# Reading a minibinder interface, one substitution at a time

The binder covers a mostly helical surface of its target, a HEPN AbiU2-like domain-containing protein from Burkholderiales. Tyrosines and phenylalanines cluster there, alongside aliphatic and charged side chains.

Target sequence: MAPNTAKFGLATARDLFGKLEHDRDLLLRQRPENTEEQRLEEYEAFNFFVTAWHLHHDWLGNNAIEKPNHSLRKIADAHSHLKEVRHAIRGIANGSKHFSPREKLKVSVGPREISSYYSYFFGPQYAIDTKSFHFLMYELVVIVMEYFDWIFDDESPSSVPVALLEKLEKAKELRIARENHRNNSF

Starting binder, 63 residues: PTLDEALAKFSEEDQKKIKEFLDAYVDGDGAKAQKLMMDIPSDVVAQIGPQHNLLTALMKKSR

The predicted pose of the binder on its target:
């Protein structure tokens, strides 16, 4: 019996995770610096975050075809920092569908930061700010992939990985440091 | 200078992380390189960033 696939043969949550892995590799590839590549990066970033949001919200929550780690998803849903990141990703993914951003989805995508130490290797990076966190775009992408690696690994522990929590704590410290810098730069 | 000499001021743990990062970077594996960079302390990244051309050239030579 052929599956009912408006999704070009993507039948399970694990299939969509495979697409997300592809989208990550495309988005994070080394690329020449120019306006065309910057526009492609924006398209690829949007595609990545839309896919990530759908994977978490629609496929893990409601897809009966495969639910490999439904209990881990429940742990993540109750975790305040992961919840904030999830809401930020929803805000990014839904931004093109809403012309008036919902106040509770408080996330901003700032201009590319040329002065970032990482820009020597990878060029300027979009800044993504939430209430508690400051991310460069690639950092958020890595964090999202580590979350889904945890969700889809058959041997995952029942606690949020320490490495993931450490990355969130670093992003929180960066958020605080940027607020302090802004206040001191009158 | 050799790659080891250029990295001598860093701890052995940080030298290993930098080498793994540089190896992925010169291979052109941007996704792997960016993941590895997140494991390097920010103050170390700040020191190697301005020297990226030298360090990538030394990594290629050391292969």
């Amino acid at each position: 019996m052929a599956p009912n696939t408006a999704k070009f043969g993507l039948a399970t949550a694990r299939d969509l995770f495979g697409k997300l892995e592809h989208d990550r590799d495309l988005l994070l590839r080394q690329r020449p610096e120019n306006t065309e590549e910057q526009r492609l990066e924006e398209y690829e970033a949007f595609n990545f975050f839309v896919t990530a949001w759908h994977l978490h919200h629609d496929w893990l929550g409601n897809n009966a075809i495969e639910k490999p780690n439904h209990s881990l998803r429940k742990i993540a849903d109750a975790h305040s920092h992961l919840k904030e990141v999830r809401h930020a990703i929803r805000g990014i993914a839904n931004g093109s569908k809403h012309f008036s951003p919902r106040e509770k989805l408080k996330v901003s995508v700032g201009p590319r930061e040329i002065s970032s130490y990482y820009s020597y290797f990878f060029g300027p990076q979009y800044a993504i700010d939430t209430k508690s966190f400051h991310f460069l775009m690639y950092e958020l992408v890595v964090i999202v992939m580590e979350y889904f690696d945890w969700i889809f690994d058959d041997e995952s522990p029942s606690s949020v990985p320490v490495a993931l929590l450490e990355k969130l704590e670093k992003a929180k410290e960066l958020r605080i440091a940027r607020e302090n810098h802004r206040n001191n730069s009158f | 200078p050799t790659l080891d000499e250029a990295l001598a001021k860093f701890s052995e743990e940080d030298q290993k992380k930098i080498k793994e990062f540089l190896d992925a970077y010169v291979d052109g594996d941007g996704a792997k390189a960016q993941k590895l960079m997140m494991d390097i302390p920010s103050d170390v990244v700040a020191q190697i960033g301005p020297q990226h051309n030298l360090l990538t050239a030394l990594m290629k030579k050391s292969r």

All structures here are computational predictions, and each outcome is calculated from the modelled interface, not measured.

Each step is compared with the template, the best design so far. Target residues are always marked as such; all others belong to the binder.

## Step 1: Tyr25Pro

Problem: What does Tyr25Pro do in helix 2?

Solution: Predicted affinity decreases sharply, and no reliable pose emerges. Tyr25 rests against target Gln30, Phe121 and Phe122, hydrogen bonding to Gln30 through its backbone and to the main chain of Phe121. Proline probably both removes that support and strains the helix.

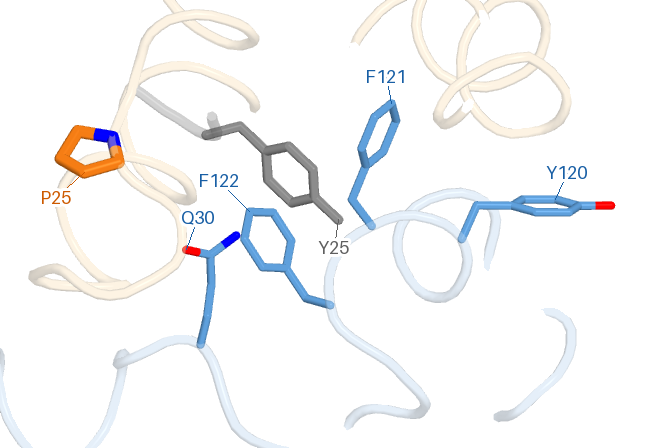
Tyr25Pro overlaid on the earlier pose near target Gln30, Phe121 and Phe122, with the old side chain gray, the new one orange and target residues blue. Only one of the repeated predictions is pictured each time, with dashes for its possible hydrogen bonds; the discussion ignores those that don't recur across predictions.

## Step 2: Ala31Ser + Met37Ala

Problem: How does helix 3 respond to Ala31Ser + Met37Ala?

Solution: Computed binding goes down. Ser31 keeps touching target Leu28 and adds a hydrogen bond to target Asp25. However, Met37 nestles among target Tyr118, Phe121 and Phe122, whereas alanine hardly reaches them. Hydrogen bonds from Tyr25 and Gln34 also disappear. Lost packing may outweigh the new bond, though neither substitution is tested alone.

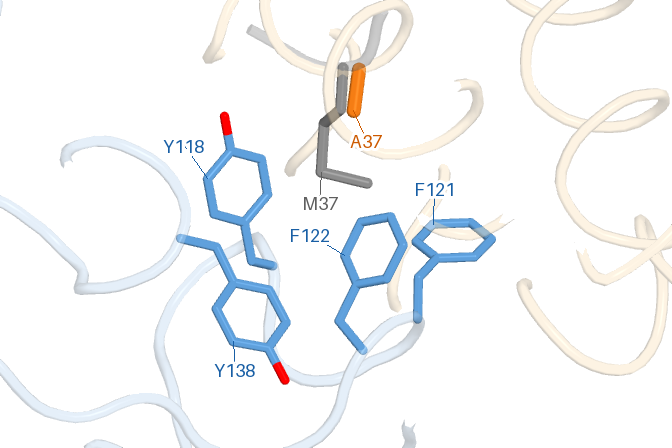
Met37Ala beside target Tyr118, Phe121 and Phe122.

## Step 3: Met37Val + His52Phe

Problem: What follows from Met37Val + His52Phe, in helices 3 and 5?

Solution: The pair scores far below the template. Val37 retains target Tyr118 and Phe122 but misses Phe121, while Phe52 retains target Phe121 but loses histidine's contact with Tyr120. Gln34 also loses its bond to target Leu28. Reduced coverage of the aromatic patch is a plausible cause.

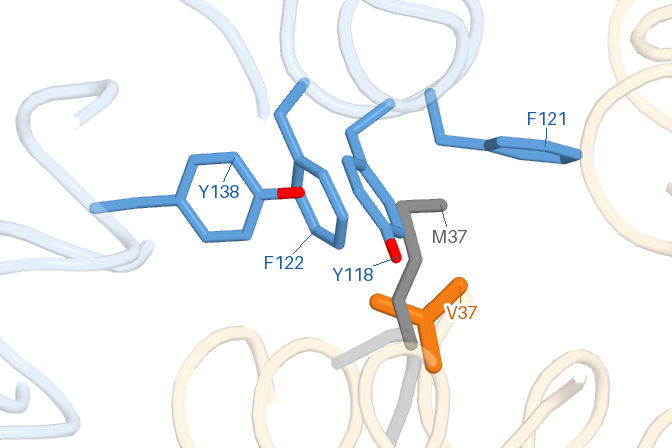
Met37Val beside target Tyr118, Phe121 and Phe122.

## Step 4: Ile48Tyr

Problem: How does Ile48Tyr fare in helix 4?

Solution: Predicted affinity is lower. Both side chains lie against target Phe121, so the larger ring finds no new partner. The contacts alone do not explain the decline.

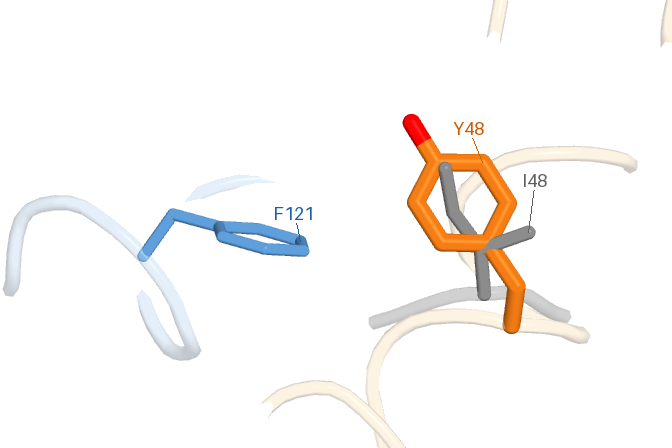
Ile48Tyr next to target Phe121.

## Step 5: Phe21Ile + Tyr25Val

Problem: What happens when helix 2 carries Phe21Ile + Tyr25Val?

Solution: The calculation strongly disfavors the pair and cannot place the binder with confidence. Both original rings lean on target Phe121 and Phe122. Smaller, branched side chains remain hydrophobic but probably cannot cover the same area, and valine lacks tyrosine's hydroxyl.

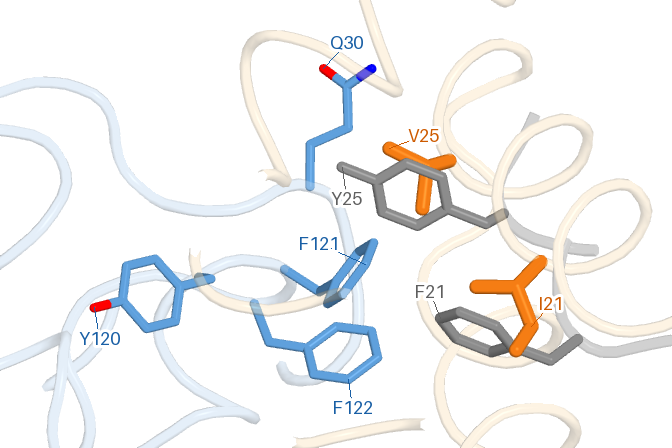
Phe21Ile + Tyr25Val near target Gln30, Phe121 and Phe122.

## Step 6: Ala31Gly + His52Pro

Problem: Which way does Ala31Gly + His52Pro move the prediction?

Solution: Computed binding goes down steeply. Gly31 only grazes target Leu28, which alanine sits against, and Pro52 keeps target Phe121 but loses Tyr120. Hydrogen bonds from Tyr25 and Gln34 vanish too. Both new residues tend to destabilize helices, so either could contribute.

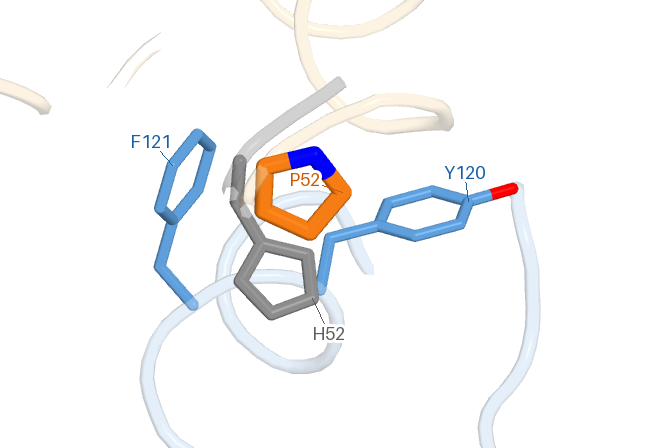
His52Pro beside target Tyr120 and Phe121.

## Step 7: Asp39Met

Problem: What is the effect of Asp39Met in helix 3?

Solution: Predicted affinity is much lower, with the binder's placement left uncertain. Asp39 forms a salt bridge with target Lys167. Neutral methionine cannot, suggesting that this charge pair helps position the template.

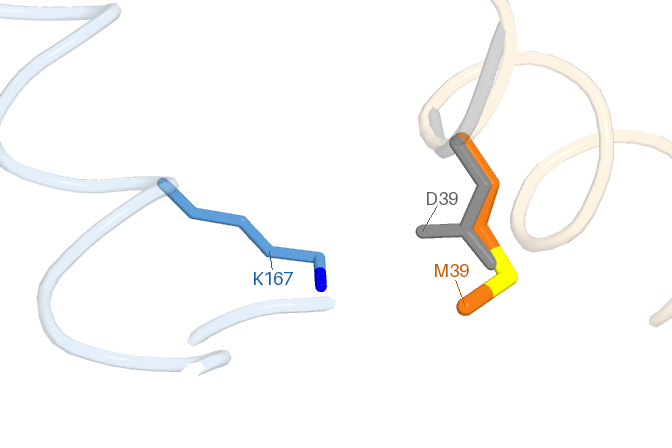
Asp39Met overlaid on the earlier pose near target Lys167.

## Step 8: Gly49Ala

Problem: What does Gly49Ala change in helix 4?

Solution: Predicted affinity increases, and this design becomes the template. Gly49 merely brushes target Tyr120 and Phe121, whereas alanine settles against target Tyr117 and Tyr120. Pro50 loses contact with that Tyr120, but His52 gains a hydrogen bond to its backbone. The methyl group probably fills a small gap and may also steady the helix.

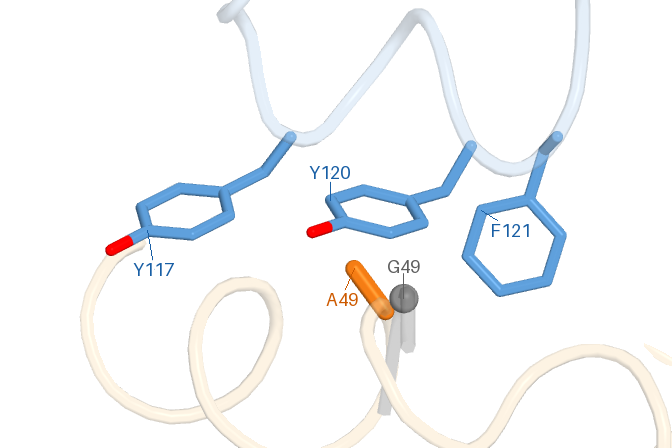
Gly49Ala among target Tyr117, Tyr120 and Phe121.

## Step 9: Phe21Asp + Met37Lys

Problem: How does the design respond to Phe21Asp + Met37Lys, in helices 2 and 3?

Solution: It scores far below the template and yields no dependable pose. Phe21 and Met37 both face the aromatic patch around target Phe122. Burying charges there would mean stripping away their water, a likely cost for either substitution.

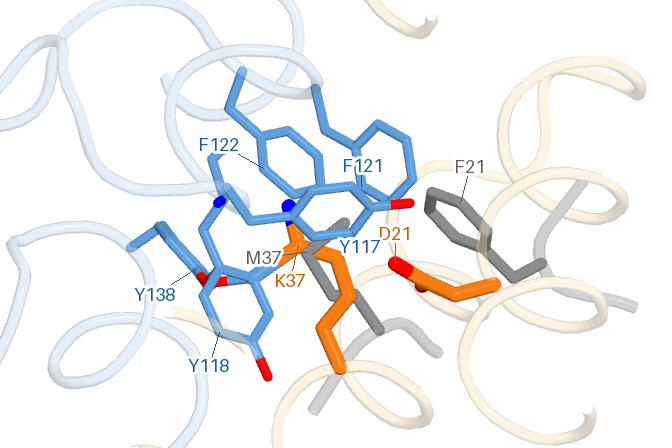
Phe21Asp + Met37Lys near target Tyr118, Phe121 and Phe122.

## Step 10: His52Gln

Problem: Where does His52Gln leave the design?

Solution: Predicted affinity is essentially unchanged, and the template keeps His52. Glutamine still touches target Phe121 but gives up both the packing and the hydrogen bond with target Tyr120. Those contacts seem dispensable here, which cautions against blaming their loss alone for steps 3 and 6.

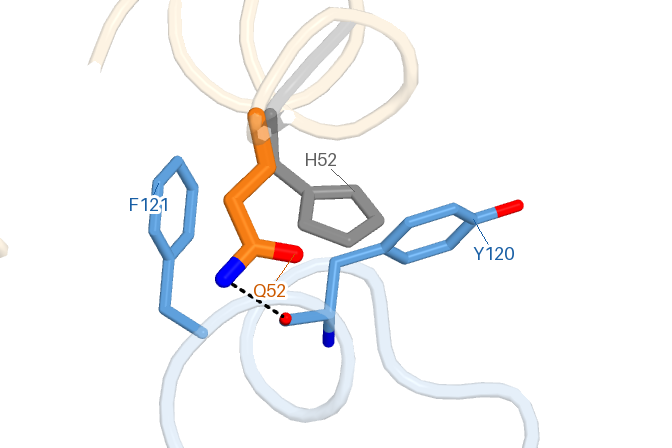
His52Gln beside target Tyr120 and Phe121.

## Step 11: Gln34Glu

Problem: What does Gln34Glu do in helix 3?

Solution: Computed binding goes down sharply, and the pose becomes unreliable. Gln34 sits among target Leu28, Tyr118, Phe122 and Tyr138, hydrogen bonding to Tyr118 and the Leu28 backbone. Glutamate has nearly the same shape, so its negative charge is the likely difficulty in this largely hydrophobic site near target Glu139.

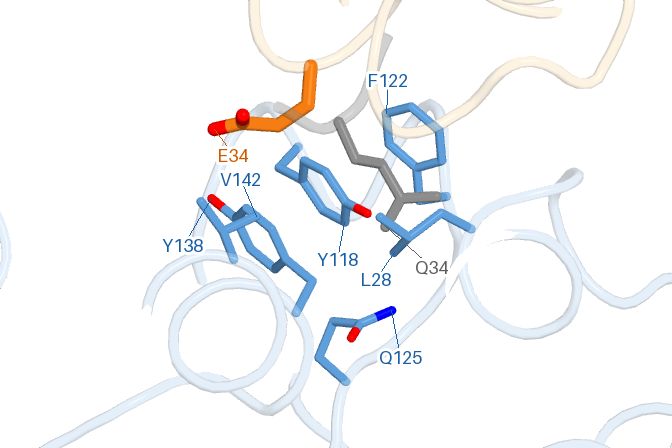
Gln34Glu among target Leu28, Tyr118, Phe122 and Tyr138.

## Step 12: Ala49Leu

Problem: How does Ala49Leu compare with the template?

Solution: Predicted affinity is far lower. Leucine touches the same target Tyr117 and Tyr120, and Val45 gains contact with Tyr117, while His52 loses its hydrogen bond. Step 10 tolerates losing that bond, so crowding is the likelier explanation, although the contacts do not show it directly.

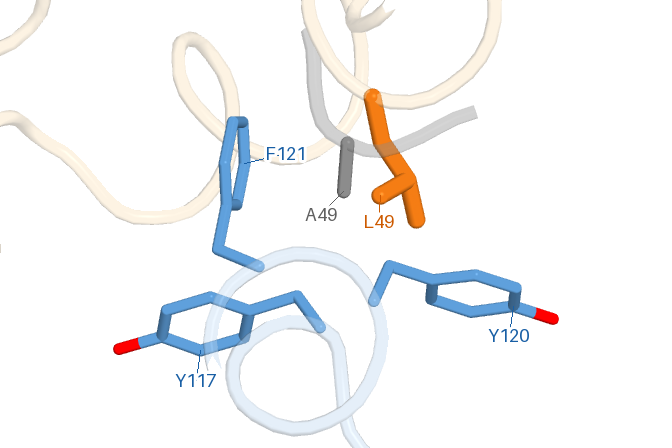
Ala49Leu beside target Tyr117 and Tyr120.

## Step 13: Tyr25Pro

Problem: What does Tyr25Pro do with Ala49 now present?

Solution: It is again heavily disfavored by the calculation, with no trustworthy pose. Ala49 apparently cannot compensate for replacing the tyrosine that touches target Gln30, Phe121 and Phe122 with a helix breaker.

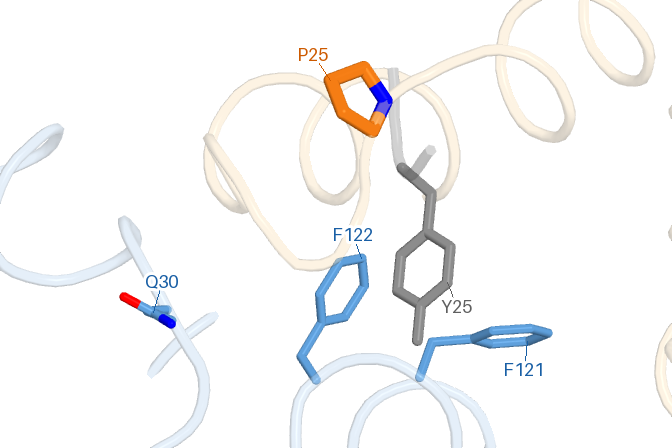
Tyr25Pro near target Gln30, Phe121 and Phe122.

## Step 14: Met38Val + Ala49Ile

Problem: What comes of Met38Val + Ala49Ile, in helices 3 and 4?

Solution: Predicted affinity decreases greatly, and the binder has no well-supported placement. Met38 spans target Tyr138, Glu139, Val142 and Lys167, a reach valine probably lacks. Isoleucine may crowd target Tyr117 and Tyr120, as inferred for leucine. The two effects cannot be separated.

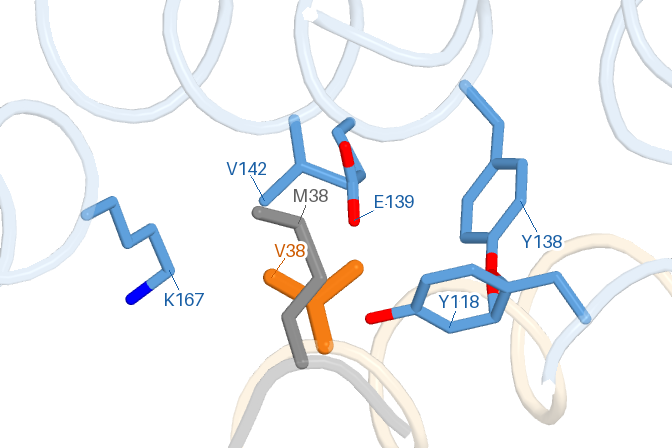
Met38Val near target Tyr138, Glu139, Val142 and Lys167.

## Step 15: Ala33Val

Problem: How does Ala33Val play out in helix 3?

Solution: The variant scores far below the template. Valine adds target Leu28 to alanine's contact with target Phe122, but the binder shifts. Gln34 forms new hydrogen bonds with target Arg24 and Asp149, while those from Ala31 and Gln34 to target Leu28, and from Tyr25 to target Gln30, break. The extra bulk seems to push the binder into a less favorable seat.

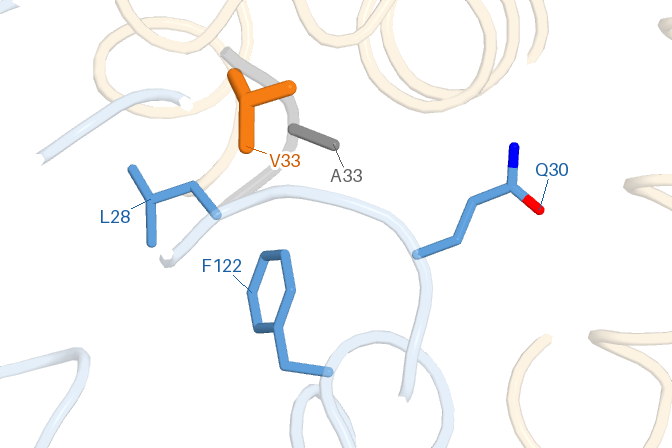
Ala33Val near target Leu28, Gln30 and Phe122.

## Step 16: Met38His + Val45Gln

Problem: What results from Met38His + Val45Gln, in helices 3 and 4?

Solution: Computed binding goes down by a wide margin. Gln45 meets target Tyr117 more fully than valine does, but His38 gives up methionine's broad packing and only skims target Lys167. Asp39 also loses its salt bridge. Disruption around position 38 is a reasonable suspect, though it is not isolated.

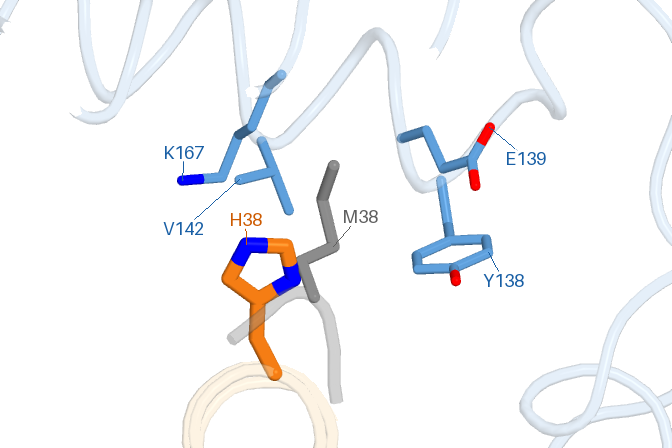
Met38His near target Tyr138, Glu139, Val142 and Lys167.

## Step 17: Lys9Pro + Gln34Phe

Problem: What is the effect of Lys9Pro + Gln34Phe, in a loop and helix 3?

Solution: Predicted affinity is higher, and both substitutions enter the template. Phe34 gives up glutamine's hydrogen bonds and lies against target Tyr118, Phe122, Tyr138 and Glu139. Ala31 gains contact with target Arg24, and Val45 with target Tyr118, while Tyr25 leaves target Gln30. A neutral ring plausibly suits this aromatic site. Neither Lys9 nor Pro9 touches the target consistently, but an indirect effect remains possible, so the credit cannot be divided.

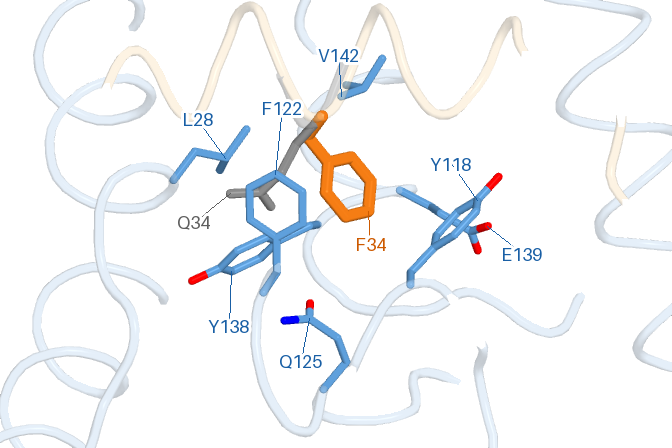
Gln34Phe among target Tyr118, Phe122, Tyr138 and Glu139.

## The resulting design

The best design carries Lys9Pro + Gln34Phe + Gly49Ala. Its predicted affinity is far higher than the starting binder's, and its interface is modelled with confidence.

Final binder: PTLDEALAPFSEEDQKKIKEFLDAYVDGDGAKAFKLMMDIPSDVVAQIAPQHNLLTALMKKSR

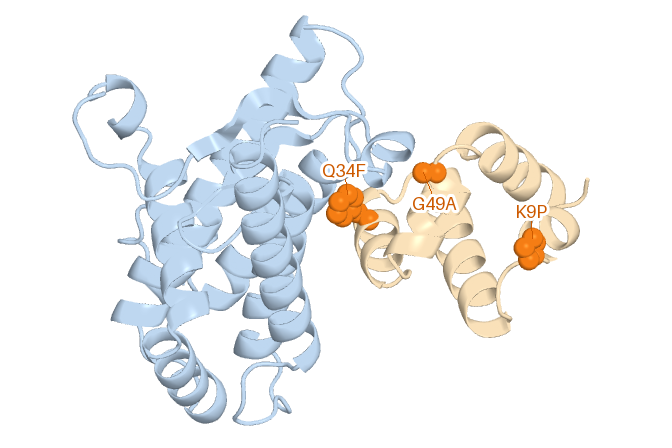
The final complex, with the target pale blue, the binder pale orange and side chains that differ from the start as orange spheres.

## What this target wants

The predictions favor close hydrophobic coverage of target Tyr117, Tyr118, Tyr120, Phe121 and Phe122. Binder Phe21 and Tyr25 supply rings, with Tyr25 also hydrogen bonding to target Arg31 and the Phe121 backbone in the final model. Met37 and Met38 supply long, flexible side chains, and Val45 and Ile48 compact ones. Position 34 favors a neutral residue, with phenylalanine appearing in the best design alongside Pro9.

Size matters too: alanine is favored over glycine or leucine at 49, and over valine at 33. Position 52 accepts histidine or glutamine. Asp39 is preferred to methionine, although its salt bridge is not evident in the final model.

The calculations argue against proline in the interface helices, charges facing the aromatic patch, shortening the side chains that cover it, and adding bulk where alanine already fits.